# Mutating an antibody Fv against a bacterial plasmid stabilization protein

The target is a bacterial plasmid stabilization protein: MLVEYERSFLRDIKAIKDRNIKKDLENLILHVKKADSLHEIGQLKKISGYKDYYRIRIRNYRIGIKLKGETLIFIRVLPRKDIYRYFP

The starting Fv, numbered sequentially along VH and along VL, is: VH: EVQLQQSGPELVKPGASVKISCKASGYTFTEYSMNWVKQSPEKSLEWIGEMDTDDGDTTYNQNFKAKATLTVDQSSSTAYMQLKSLTSEDSAVYYCARIYIGEDSSNYRGMDVWGTGTTVTVSS VL: DIQMTQSPASLSASVGATVTITCRTSENVNNNIAWYQQRQGKSPQLLVYAADKLEDGVPSRFSGSGSGTQYSLKINSLQSEDVARYYCQHYYLNVITFGGGTQLEIK

Every structure and outcome here reflects a computed view of the interface rather than a laboratory measurement.

## VL p.Tyr91Ser/p.Tyr92Gly

VL Tyr91 rests against target Arg59, and VL Tyr92 against target Asn27. Does trimming them to serine and glycine make the Fv a weaker binder?

Prediction: Yes, far weaker than the starting design. No reliable bound arrangement emerges. Losing both rings probably removes supporting surface, and glycine may loosen the loop.

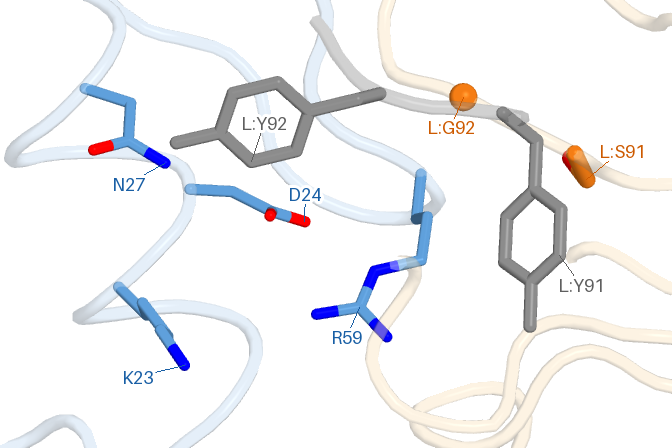
VL p.Tyr91Ser/p.Tyr92Gly near target Asn27 and Arg59, with old side chains gray, new ones orange and target residues blue. Each close-up shows one of several predicted models, with close polar atoms joined by dashes; only those that persist from model to model count as bonds in the text.

## VH p.Gly102Gln and VL p.Tyr92Asn

VH Gly102 grazes target Asn60, while VL Tyr92 meets target Asn27. Does introducing two amide side chains raise binding?

Prediction: It doesn't; it lowers it sharply. The Fv's placement becomes uncertain. Crowding in CDR-H3 or loss of the aromatic ring could be responsible.

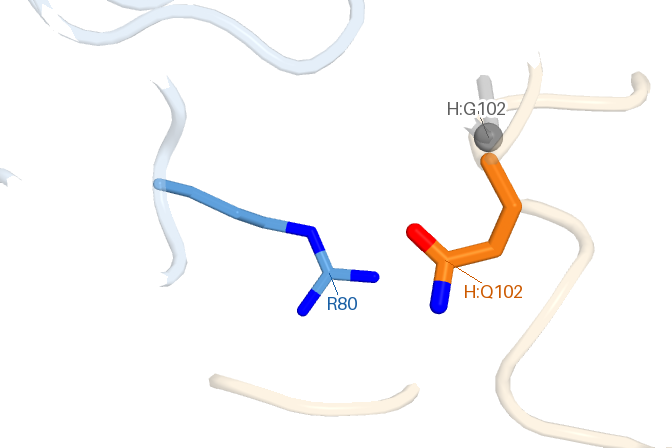
VH p.Gly102Gln beside target Arg80.

## VH p.Asp52Gly/p.Asp55Gly/p.Gly102Arg and VL p.Asn32Phe

VH Asp52 forms salt bridges with target Arg62 and Arg80, and VH Asp55 shares that Arg62. VH Gly102 skims target Asn60, and VL Asn32 hydrogen-bonds to target Asp24. Does this candidate weaken or strengthen the association?

Prediction: It weakens it greatly, leaving no trustworthy complex. Removing two acids and adding an arginine plausibly works against such a positively charged surface.

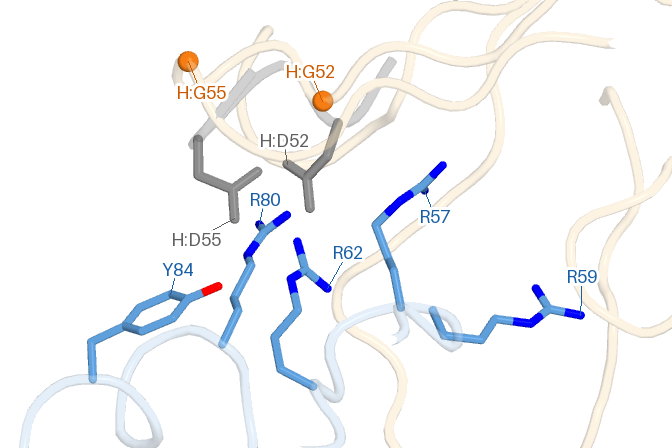
VH p.Asp52Gly/p.Asp55Gly, overlaid on the earlier design's pose, near target Arg62 and Arg80.

## VH p.Asp52Phe/p.Arg109His and VL p.Asn30Pro/p.Asn94Gln

VH Asp52 pairs with target Arg62 and Arg80, whereas VH Arg109 has no lasting partner. VL Asn30 touches target Lys23, and VL Asn94 hydrogen-bonds to the backbone of target Arg57. Do these mutations make a weaker binder?

Prediction: Yes, much weaker. The new contacts cannot be assigned. Phenylalanine cannot replace the aspartate's charge, though any of the mutations may contribute.

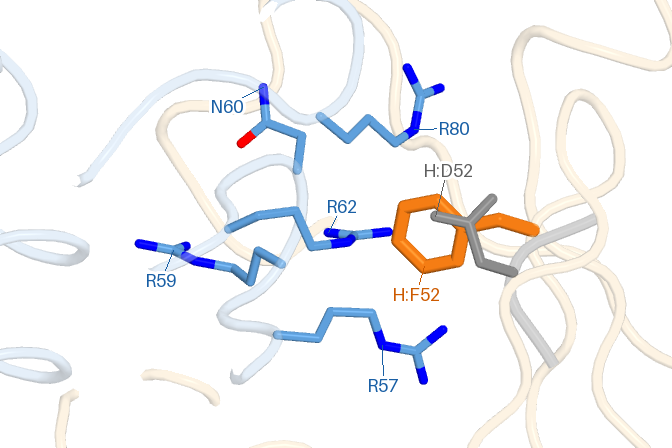
VH p.Asp52Phe among target Arg57, Arg62 and Arg80.

## VH p.Asp52Ser and VL p.Asn30Leu

VH Asp52 bridges target Arg62 and Arg80, and VL Asn30 lies against target Lys23. Do serine and leucine raise binding?

Prediction: They don't; they lower it. VH Ser52 hydrogen-bonds to target Arg57, VL Leu30 keeps the lysine contact, and the VH Ser106 backbone gains a bond to target Asn20. These neutral interactions probably fail to repay the lost salt bridges.

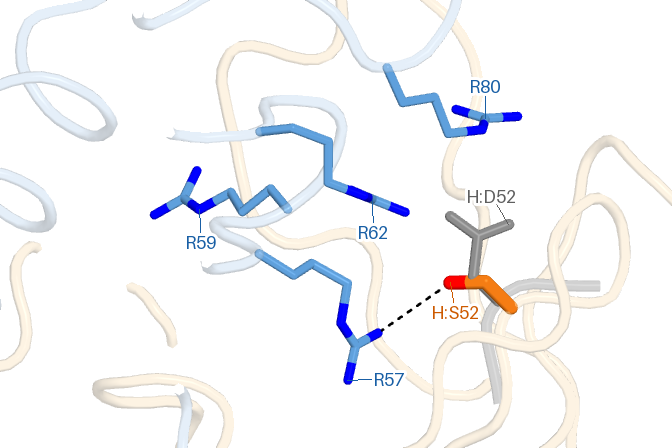
VH p.Asp52Ser with target Arg57, Arg62 and Arg80.

## VH p.Thr58Ala and VL p.Asn30Leu/p.Tyr92Asn/p.Asn94Phe

The VH Thr58 backbone hydrogen-bonds to target Lys45. VL Asn30, Tyr92 and Asn94 meet target Lys23, Asn27 and the Arg57 backbone, respectively. Does this candidate weaken or strengthen the association?

Prediction: It weakens it severely, with no settled docking. CDR-L3 may suffer from losing both a ring and a hydrogen-bonding amide.

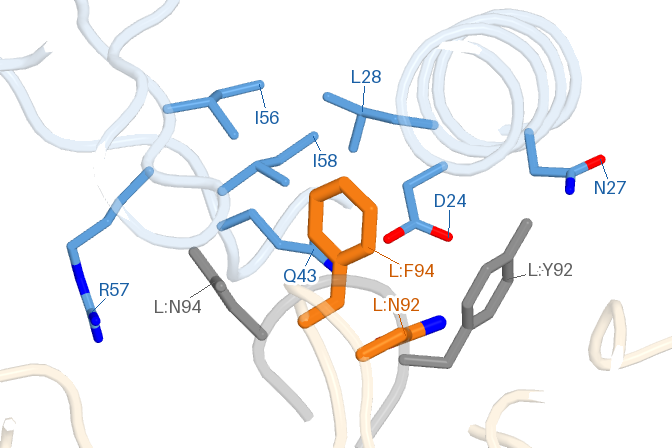
VL p.Tyr92Asn/p.Asn94Phe, overlaid on the earlier design's pose, near target Asn27 and Arg57.

## VH p.Ile101Val and VL p.Asn30Pro/p.Tyr92Phe/p.Asn94Arg

VH Ile101 leans on target Arg59, while VL Asn30, Tyr92 and Asn94 contact target Lys23, Asn27 and Arg57. Does this combination make a weaker binder?

Prediction: Yes, by a wide margin. The bound geometry is unresolved. Valine and phenylalanine are conservative replacements, so proline's rigidity or a positive charge near target Arg57 seems the likelier cause.

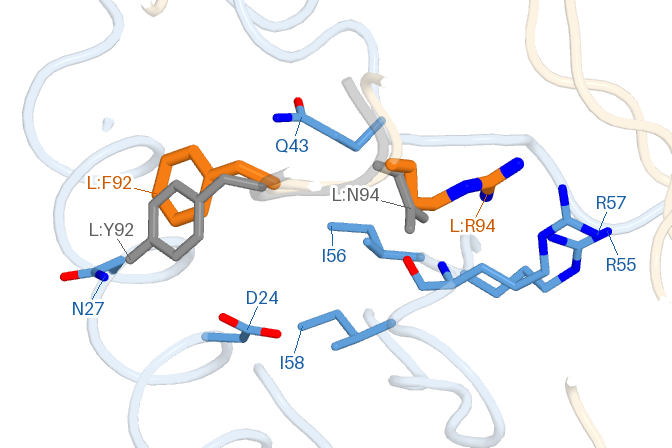
VL p.Tyr92Phe/p.Asn94Arg near target Asn27, Gln43 and Arg57.

## VL p.Val95Phe

VL Val95, in CDR-L3, only brushes target Gln43. Does phenylalanine raise binding?

Prediction: It does, and this candidate replaces the starting design as the incumbent. VL Phe95 lies against target Gly42 and Gln43, and VH Tyr108 gains contact with target Asn20. The ring probably fills space that valine cannot reach, beside a loop where glycine leaves the backbone accessible.

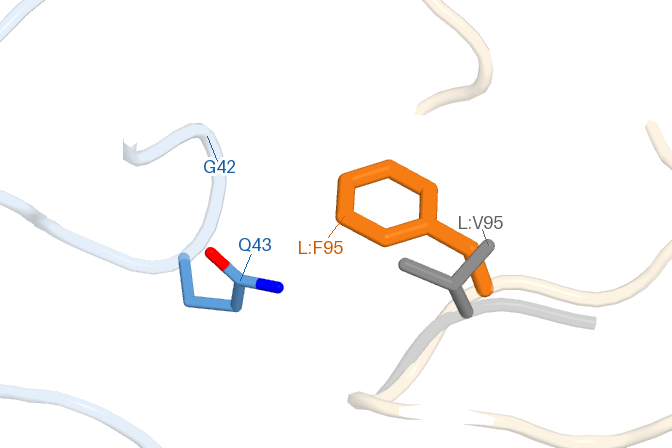
VL p.Val95Phe beside target Gly42 and Gln43.

## VH p.Thr30Ile

VH Thr30, in CDR-H1, hydrogen-bonds through its backbone to target Arg80. Does isoleucine weaken or strengthen the association?

Prediction: It does neither appreciably, so the incumbent stays. VH Ile30 keeps the backbone bond, which may explain the tolerance. Elsewhere, VH Asp57 gains a salt bridge to target Arg57, and VH Tyr108 leaves target Ile21.

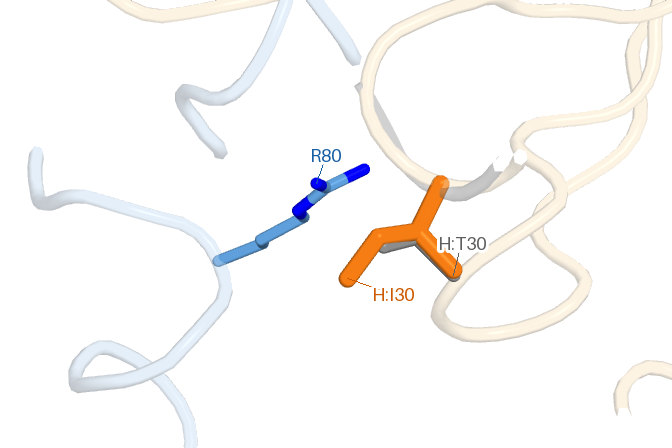
VH p.Thr30Ile beside target Arg80.

## VH p.Asp57Leu/p.Gly102Glu/p.Ser105Ala and VL p.Tyr91Leu

VH Asp57 forms salt bridges with target Lys45, Arg55 and Arg62, and VH Ser105 hydrogen-bonds to target Asp18 and Asn20. VH Gly102 and VL Tyr91 lightly touch target Asn60 and Arg59, respectively. Is this candidate a weaker binder?

Prediction: Yes, far weaker, and it finds no convincing position. Leucine facing a cluster of positive charges is a likely liability, although its effect is not isolated.

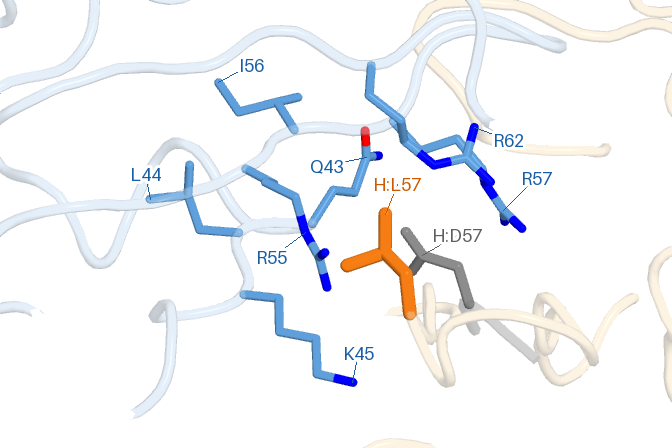
VH p.Asp57Leu among target Lys45, Arg55, Arg57 and Arg62.

## VH p.Asp55Asn/p.Tyr108Trp

VH Asp55 pairs with target Arg62, and VH Tyr108 covers target Asn20, Ile21 and Arg59. Do asparagine and tryptophan raise binding?

Prediction: They don't; binding is about flat, and the incumbent stays. VH Asn55 just reaches target Arg80, while VH Trp108 retains only target Arg59. The Fv shifts: VH Asp52 loses target Arg62, but VH Asp57 and Thr59 gain hydrogen bonds to target Tyr84 and Arg55. Gains and losses may cancel.

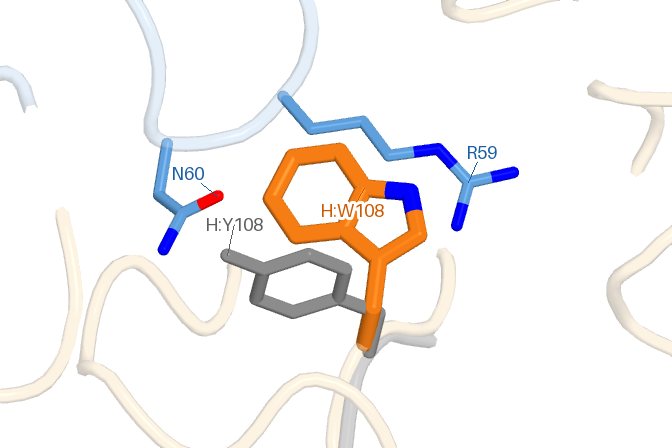
VH p.Tyr108Trp near target Arg59 and Asn60, with the old binder overlaid on the new pose.

## VH p.Ser105Arg

VH Ser105, in CDR-H3, hydrogen-bonds to target Asp18 and Asn20. Does arginine weaken or strengthen the association?

Prediction: It weakens it. VH Arg105 finds no stable partner despite the nearby acid, and VH Tyr100 and Ile101 lose hold of target Arg59. The long, positive side chain may unsettle the loop more than new hydrogen bonds from VH Asn107 and VL Asn32 can offset.

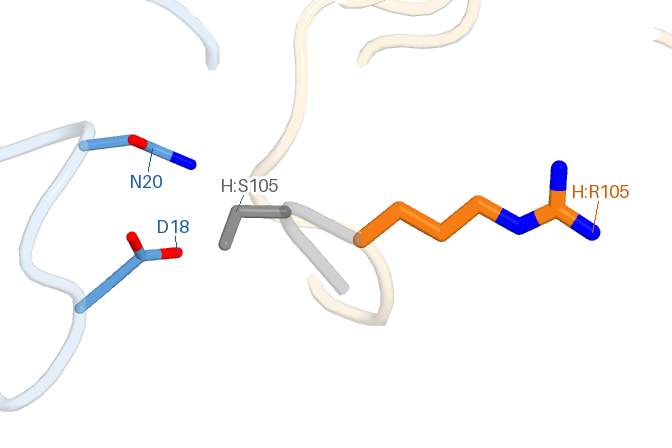
VH p.Ser105Arg near target Asp18 and Asn20.

## VH p.Asp54Tyr/p.Ser106Asp

VH Asp54 forms a salt bridge with target Arg80, while VH Ser106 has no consistent contact. Do these mutations make a weaker binder?

Prediction: No, a stronger one, which becomes the incumbent. VH Tyr54 lies along target Arg80 and Lys81. VH Asp106 hydrogen-bonds to the backbone of target Asn20 and Ile21, and the backbones of VH Ser105 and Asp106 engage target Arg59, although the serine loses its earlier hydrogen bonds.

Aspartate suits the exposed backbone NH groups at the start of a helix, which may outweigh repulsion from nearby target Asp18. Neither mutation can be credited alone.

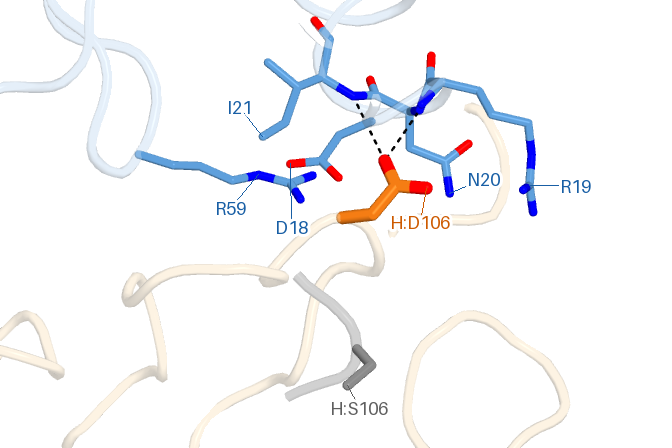
VH p.Ser106Asp near target Asp18, Asn20, Ile21 and Arg59, with the old binder overlaid on the new pose.

## VH p.Glu31Asp/p.Glu50Asp/p.Thr53Val/p.Asn107Ile

VH Glu31 grazes target Arg80, VH Glu50 forms a salt bridge with target Arg57, VH Thr53 lacks a regular partner, and VH Asn107 hydrogen-bonds to target Asn20. Does this set raise binding?

Prediction: It does, and all four mutations enter the incumbent. VH Asp50 keeps the bridge, while the other three touch little or nothing. New hydrogen bonds join VH Asp57, Thr58 and Asp106 to target Arg57, Lys45 and Asn20, respectively. A subtle repositioning is possible, but the mutated residues' own contacts do not explain the gain.

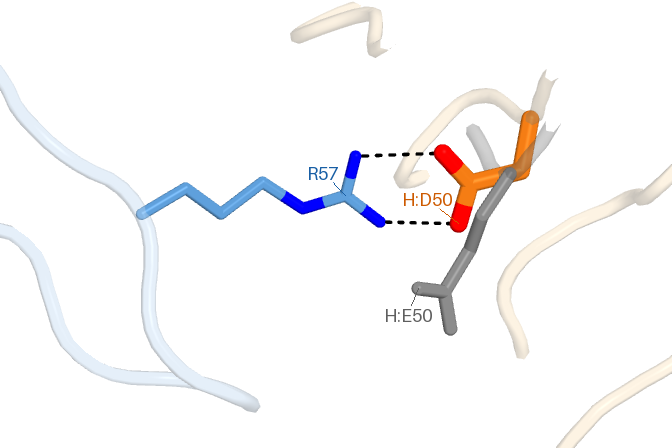
VH p.Glu50Asp beside target Arg57.

## VH p.Asp52Gly/p.Ser105Arg/p.Asp106Ser and VL p.Phe95Trp

VH Asp52 bridges target Arg62 and Arg80, VH Ser105 bonds to target Arg59, and VH Asp106 holds target Asn20 and Ile21. VL Phe95 covers target Gly42 and Gln43. Does this candidate weaken or strengthen the association?

Prediction: It weakens it drastically, and no dependable complex forms. Losing two acids while adding a positive charge probably spoils the electrostatic match. Tryptophan's own effect remains unknown.

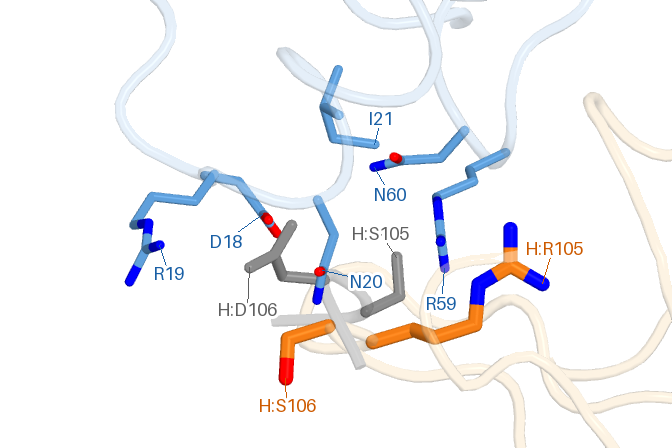
VH p.Ser105Arg/p.Asp106Ser near target Asp18, Asn20, Ile21 and Arg59.

## VH p.Asp55Pro

VH Asp55, in CDR-H2, pairs with target Arg62. Does proline make the Fv a weaker binder?

Prediction: Yes, much weaker. VH Pro55 touches target Tyr84 instead. New hydrogen bonds appear elsewhere, but VH Tyr54 stops resting on target Arg80, and the VH Thr58 backbone releases target Lys45. The earlier asparagine candidate also loses this salt bridge without a net penalty, so proline's backbone constraint is the likelier problem.

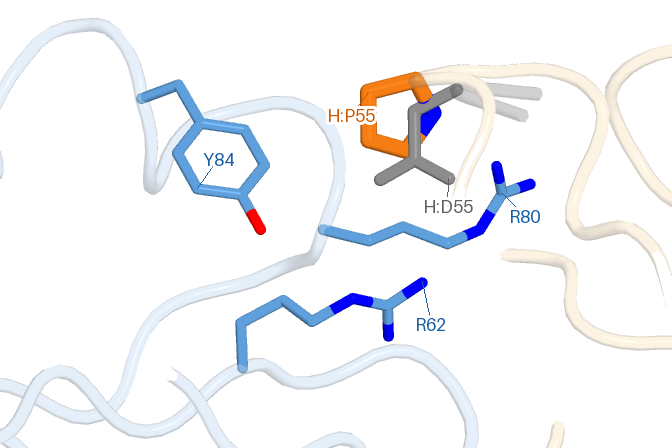
VH p.Asp55Pro near target Arg62, Arg80 and Tyr84.

## What does this target want from a binder?

The best design, predicted to bind far better than the start, carries VH p.Glu31Asp/p.Glu50Asp/p.Thr53Val/p.Asp54Tyr/p.Ser106Asp/p.Asn107Ile and VL p.Val95Phe.

Its sequence is: VH: EVQLQQSGPELVKPGASVKISCKASGYTFTDYSMNWVKQSPEKSLEWIGDMDVYDGDTTYNQNFKAKATLTVDQSSSTAYMQLKSLTSEDSAVYYCARIYIGEDSDIYRGMDVWGTGTTVTVSS VL: DIQMTQSPASLSASVGATVTITCRTSENVNNNIAWYQQRQGKSPQLLVYAADKLEDGVPSRFSGSGSGTQYSLKINSLQSEDVARYYCQHYYLNFITFGGGTQLEIK

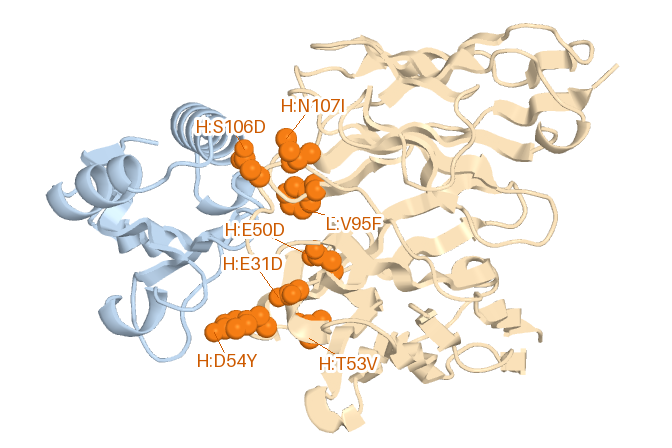
The final complex, with the target pale blue, the binder pale orange and side chains that differ from the start as orange spheres.

The predictions favor an acidic CDR-H2, with VH Asp50, Asp52, Asp55 and Asp57 facing target Lys45, Arg55, Arg57, Arg62 and Arg80. Not every acid appears essential: tyrosine at VH 54 and asparagine at VH 55 are each accommodated alongside a second mutation.

In CDR-H3, they favor a small serine at VH 105 and, together with VH Tyr54, an aspartate at VH 106 facing the backbone of target Asn20 and Ile21. In CDR-L3, they favor aromatic and nonpolar surface: VL Tyr91 on target Arg59, VL Leu93 on target Asn27, Leu28 and His31, and VL Phe95 on target Gly42 and Gln43. That phenylalanine is the only gain traced to a single mutation.

They disfavor proline at VH 55 and arginine at VH 105. Less certainly, because these mutations come only in combinations, they also argue against removing the acids at VH 52 and 57 or replacing VL Tyr91, Tyr92 and Asn94.